The target was an HPt domain-containing protein from Simiduia, possibly just one domain of it. The site was a helical surface with both hydrophobic and charged side chains.

Target sequence: MARLDQDTINMLKDVMEDEFVALLDTFFEDSVGRIEELEAALAGQDPEAFRRAAHSFKGSAGNLAAQDLAGLCLKAENMGQGKDLTAATELIAEIRTEYDALVPLLNQHR

Starting nanobody (VHH): EVQLVESGGGLVKPGGSLRLSCAASGFLFRVATMAWFRQAPGKEREFVSAISWAGSTLYADSVKGRFTISRDNAKNSLYLQMNSLRAEDTAVYYCARSLSLLDSYDEDDYDYWGQGTLVTVSS

Numbering runs sequentially along each chain, without an antibody scheme. All structures and binding changes here were computed, not measured.

Initially, binder L28 and R30 in CDR1 met target A22 and E19, binder W53 in CDR2 lay against target V15 and M16, and CDR3 supplied the remaining contacts. Each round edited the incumbent, the best design so far.

## Round 1: D109Y

D109Y in CDR3 was predicted to be deleterious. The aspartate had hydrogen-bonded to target H55. Tyrosine may have been too bulky to replace it, but the variant could not be placed reliably.

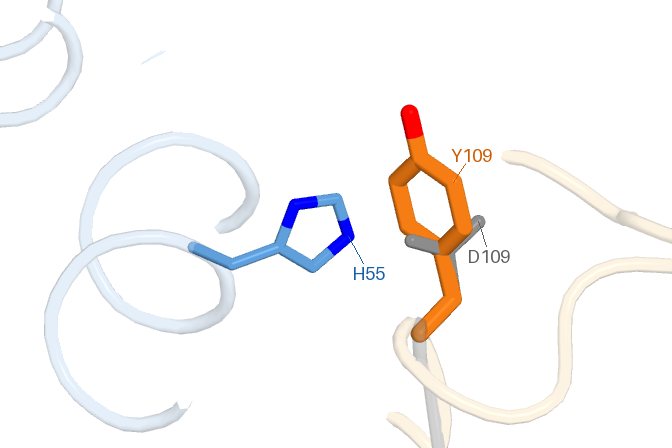
D109Y overlaid on the earlier pose near target H55, with the old side chain gray, the new one orange and target residues blue. Dashes in these pictures mark polar contacts in a single prediction; the discussion ignores those that don't recur across predictions.

## Round 2: W53K

W53K was predicted to diminish binding. Tryptophan had covered target V15 and M16, greasy side chains that would probably suit a charged lysine poorly. No dependable pose emerged to check this.

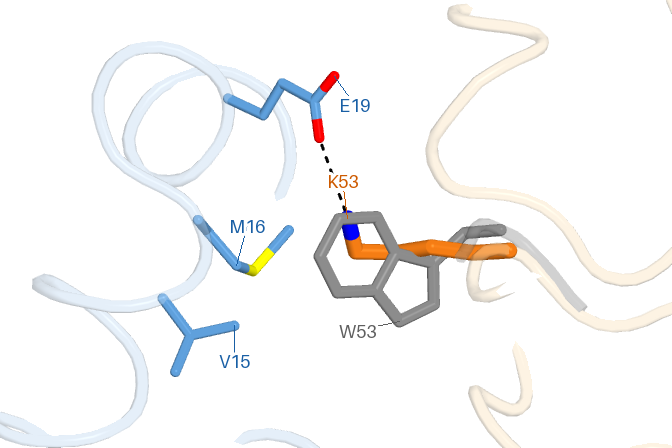
W53K beside target V15, M16 and E19.

## Round 3: R30S

R30S was predicted to boost binding and entered the incumbent. Arginine's packing and salt bridge with target E19 gave way to a serine hydrogen bond, while binder L101 gained contact with target M16. The smaller residue may have let the loops settle more snugly.

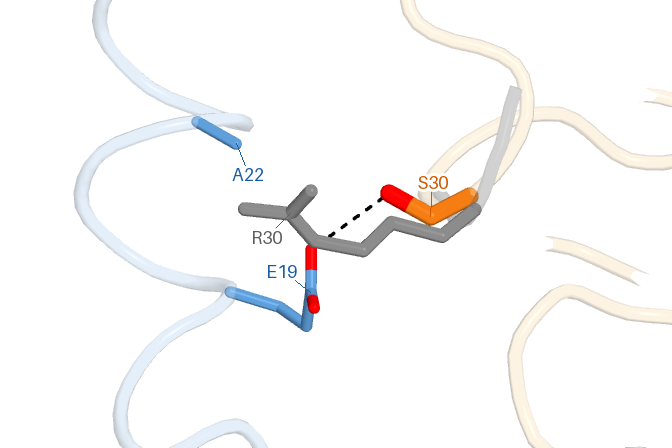
R30S near target E19 and A22.

## Round 4: V31A, R97K, D108N

Together, V31A, R97K and D108N were predicted to be strongly deleterious. Binder V31 had grazed the surface around target L23, binder R97 had sat near target R34, and binder D108 had salt-bridged target R51 and contacted H55. Losing the acid was a plausible cause, but three edits and an uncertain pose left that open.

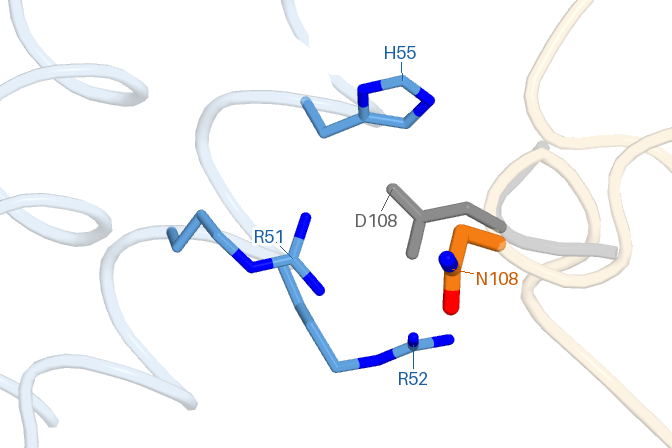
D108N overlaid on the earlier pose, with target R51, R52 and H55.

## Round 5: L28A, L99P, Y105D

The combination of L28A, L99P and Y105D was predicted to be beneficial and was carried forward. Alanine only brushed target A22, where leucine had packed. In CDR3, proline traded target T26 and D30 for S56, keeping the backbone hydrogen bond to N63, and position 105 had no lasting contact either way. Binder V31 gained packing against target M16, E19 and L23, which may have helped, though no single edit could be credited.

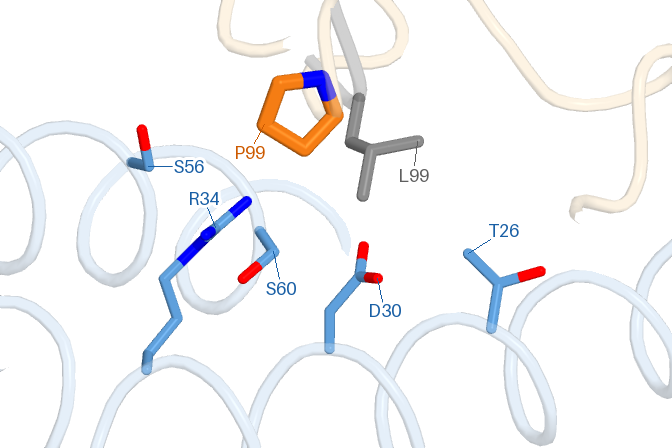
L99P among target T26, D30, R34, S56 and S60.

## Round 6: D108I, D109R, Y112V

A large drop in binding was predicted for D108I, D109R and Y112V. The aspartates had engaged target R51 and H55, whereas the tyrosine had only skimmed target R34. The pose was unresolved, but removing two acids and adding arginine probably worked against this basic patch.

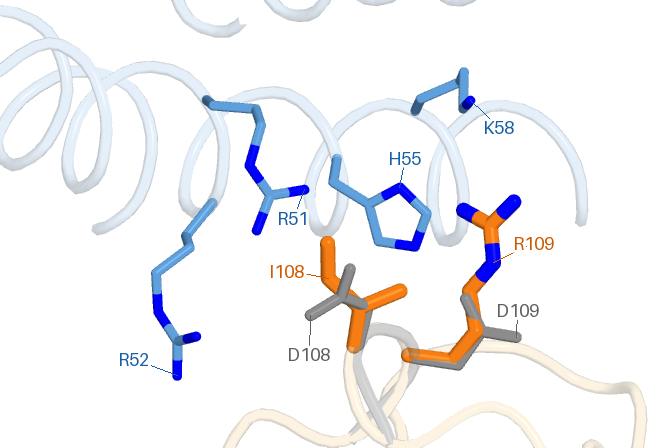
D109R and D108I overlaid on the earlier pose, with target R51, R52, H55 and K58.

## Round 7: D108W

On its own, D108W was predicted to diminish binding. The salt bridge to target R51 was replaced by packing against R52, and binder P99 lost contact with target S56. Aromatic bulk apparently could not make up for the charge pair.

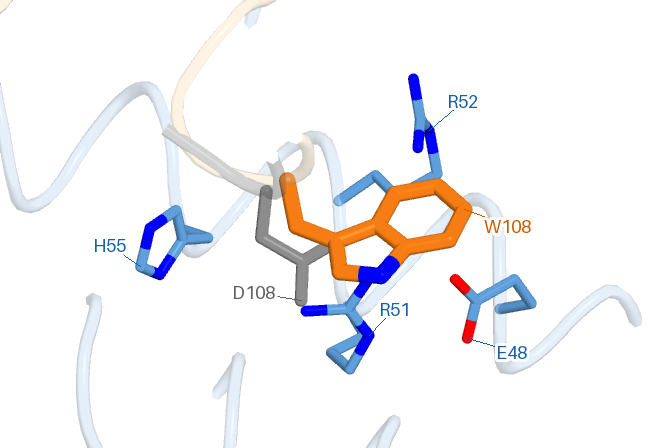
D108W near target E48, R51, R52 and H55.

## Round 8: R97Y, L101H, D108L

R97Y, L101H and D108L were predicted to diminish binding sharply. Salt bridges from binder R97 to target D30 and from binder D108 to target R51 disappeared, and the pose shifted. Histidine met target H55 and S56, away from leucine's partners M16, L23 and N63. New hydrogen bonds from binder S100 to target D30 and R34 evidently did not compensate.

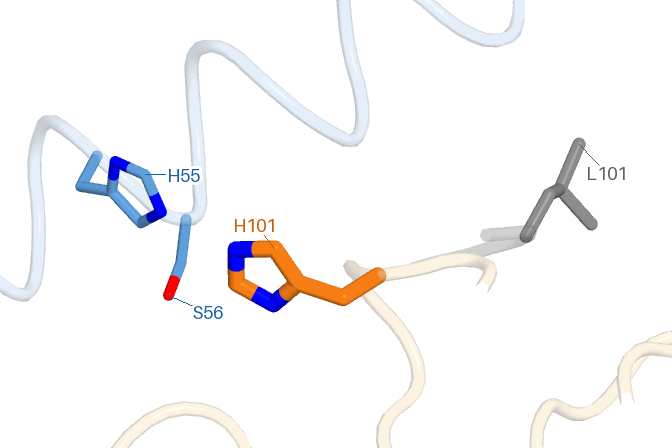
L101H with target H55 and S56, the old binder overlaid on the new pose.

## Round 9: L101T

The single edit L101T was predicted to be strongly deleterious. Threonine kept contact with target L23 and the backbone hydrogen bond to N63, but no longer packed against M16 or N63. Binder P99 also lost target S56. This suggested that the hydrophobic patch needed a longer nonpolar side chain.

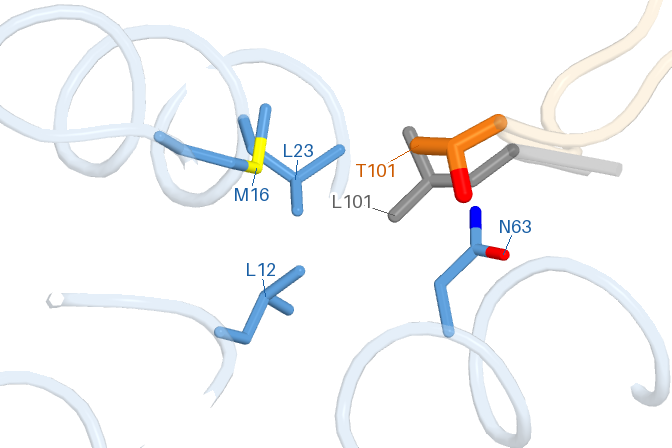
L101T among target L12, M16, L23 and N63.

## Round 10: S100N, L101Q, Y112D

Binding was predicted to fall steeply with S100N, L101Q and Y112D. Asparagine gained packing on target G59, position 112 lost its faint touch on target R34, and binder D111 gained a hydrogen bond to target S56. Glutamine held target N63 but gave up M16 and L23, consistent with the cost of lost hydrophobic contact in round 9.

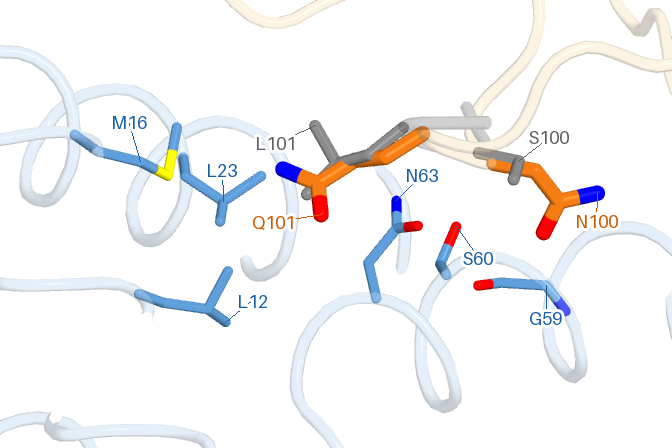
L101Q and S100N with target M16, L23, G59 and N63.

## Round 11: P99N, D108Q, D109T

P99N, D108Q and D109T were jointly predicted to be highly deleterious. Proline had contacted target S56 and N63, and the aspartates target R51 and H55. Neutral polar groups may have been poor substitutes for the acids, although there was no trustworthy pose to inspect.

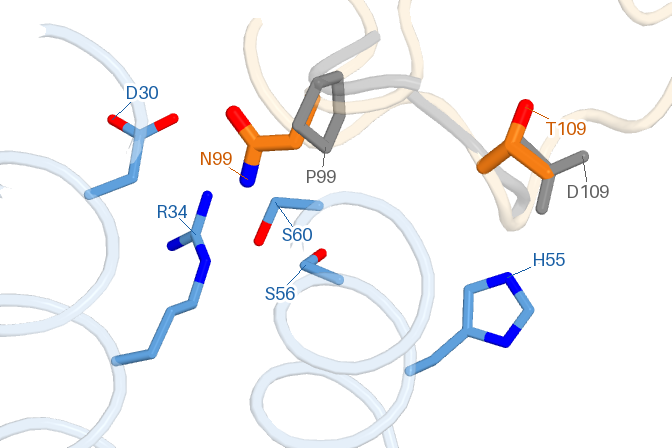
P99N and D109T overlaid on the earlier pose, with target D30, R34, H55 and S56.

## Round 12: D103L

D103L in CDR3 was predicted to be beneficial and joined the incumbent. Neither side chain made a persistent contact with the target, so the contacts did not explain the gain.

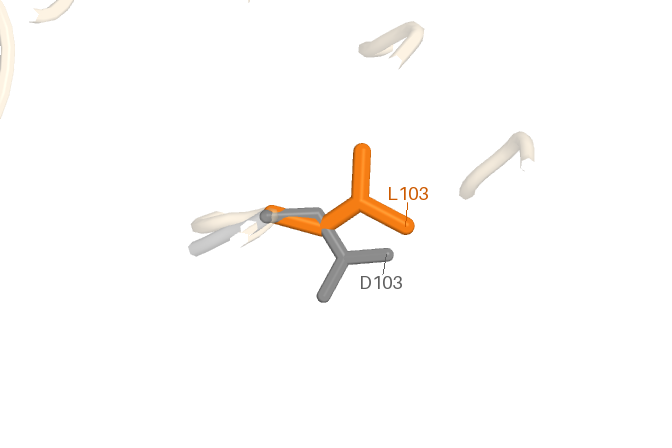
D103L, with no target residue close enough to draw.

## Round 13: A28S, P99L, D106I

A28S, P99L and D106I were predicted to boost binding, and all three were kept. Serine added a hydrogen bond to target T26, and the restored leucine left target S56 to lie against T26 and D30 again. Position 106 stayed out of steady contact. Binder V31 lost packing on target M16 and E19, and binder R97 its salt bridge to target D30. The new contacts may have outweighed these losses, but the edits were not tested separately.

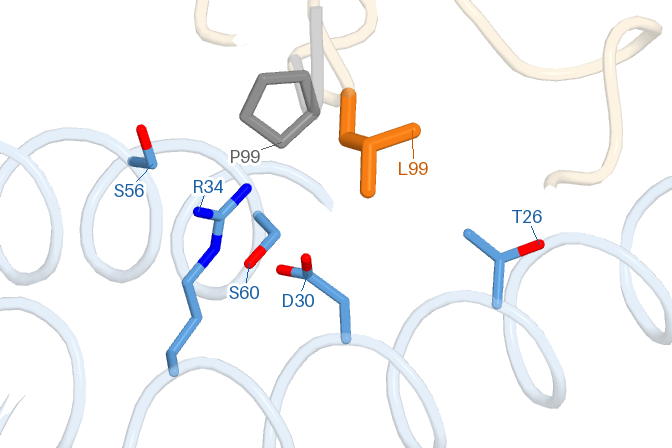
P99L among target T26, D30, R34, S56 and S60.

## Round 14: S100I

S100I was predicted to be neutral, so the incumbent stood. Serine had lightly touched target G59 and N63, and isoleucine packed against G59. That extra contact seemed to be worth little.

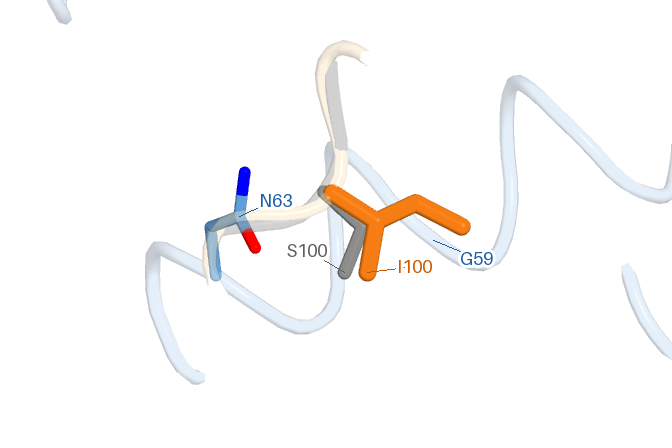
S100I beside target G59 and N63.

## Round 15: R97S

R97S was predicted to diminish binding greatly. Arginine had been close to the like-charged target R34, while serine made no stable contact. Binder V31 gained target M16, and binder D111 exchanged its proximity to the acidic target D30 for a hydrogen bond to target S56. These seemingly favorable changes did not explain the result. Arginine may have supported the shape of CDR3 or balanced nearby acids.

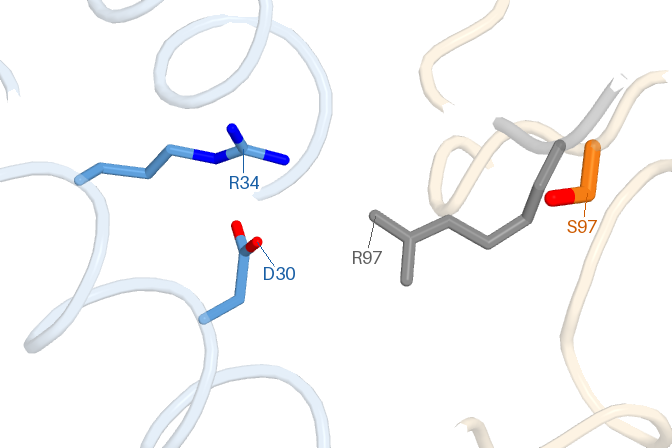
R97S near target D30 and R34.

## Round 16: L101F

The prediction for L101F was neutral, and leucine stayed. Phenylalanine preserved the contacts with target M16, L23 and N63 and also reached L12, while binder S100 gained packing on target G59. The patch apparently accepted either large hydrophobic residue without rewarding the extra reach.

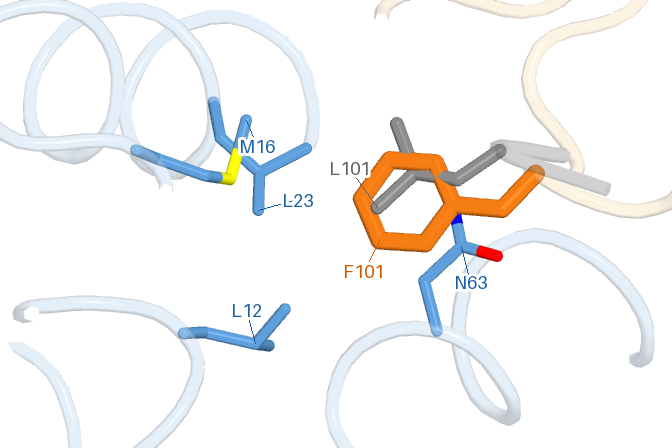
L101F among target L12, M16, L23 and N63.

## Round 17: W53L, L99S, L101Q

Combining W53L, L99S and L101Q was predicted to be severely deleterious. The original residues had together covered target V15, M16, L23, T26, D30 and N63. Smaller or more polar replacements probably removed too much nonpolar surface, though no reliable complex was obtained.

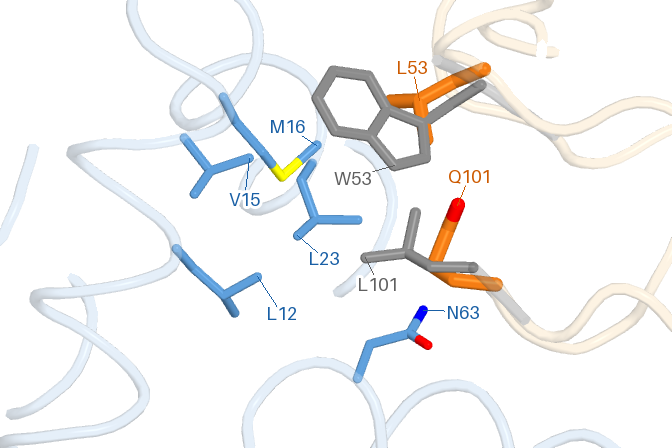
L101Q and W53L overlaid on the earlier pose, with target V15, M16, L23 and N63.

## Round 18: L99F

L99F was predicted to be deleterious. The backbone hydrogen bond to target N63 survived, but the ring lay against target H55, S56 and G59 instead of T26 and D30. Binder S28 lost its bond to target T26, binder V31 traded target L23 for M16 and E19, and binder R97 regained its bridge to target D30. The ring may have been too large for leucine's spot.

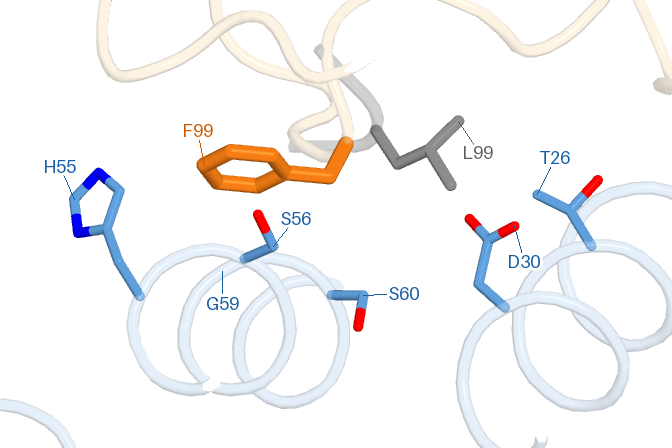
L99F with target T26, D30, H55, S56 and G59.

## Round 19: V31Y

V31Y in CDR1 was predicted to diminish binding sharply. Valine had nestled against target A22, L23 and T26. Tyrosine kept the latter two and added a hydrogen bond to T26, but lost A22. A compact side chain probably fitted this helix face better.

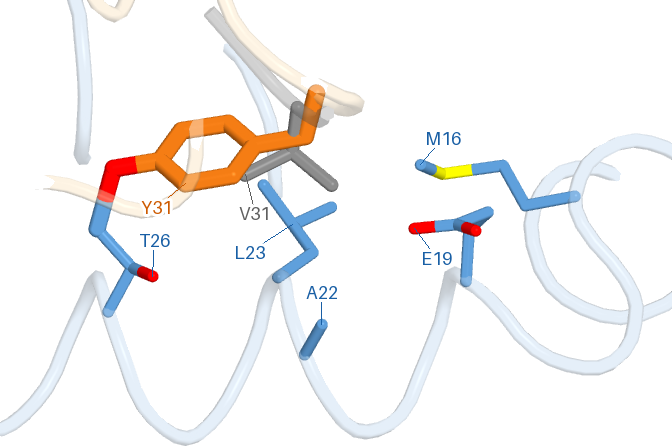
V31Y among target M16, E19, A22, L23 and T26.

## The best design and what the target wanted

The round 13 incumbent was best overall and was predicted to bind far better than the start. It carried L28S, R30S, D103L, Y105D and D106I, with position 99 back at leucine.

Final sequence: EVQLVESGGGLVKPGGSLRLSCAASGFSFSVATMAWFRQAPGKEREFVSAISWAGSTLYADSVKGRFTISRDNAKNSLYLQMNSLRAEDTAVYYCARSLSLLLSDIEDDYDYWGQGTLVTVSS

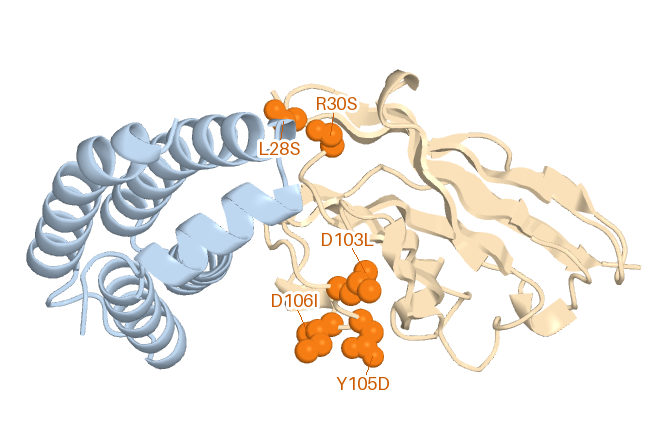
The final complex, with the target pale blue, the binder pale orange and side chains that differ from the start as orange spheres.

The predictions favored hydrophobic cover for target V15, M16 and L23, supplied by tryptophan at binder position 53, leucine or phenylalanine at 101, and a compact valine at 31. Leucine and proline at binder position 99 both appeared in improved designs, and the backbone at 99 and 101 hydrogen-bonded to target N63.

Around that core, they favored serines at binder positions 30 and, less certainly, 28, bonding to target E19 and T26. They also favored aspartates at binder positions 108 and 109, facing target R51, R52 and H55, and arginine at binder position 97. Binder D111 paired with target R34 but was never varied, and the edits at 103, 105 and 106 had no explanation in direct contacts.

The predicted changes to avoid on the binder were polar residues at 101, lysine at 53, aromatic bulk at 31 or 99, and removal of the charges at 97, 108 or 109.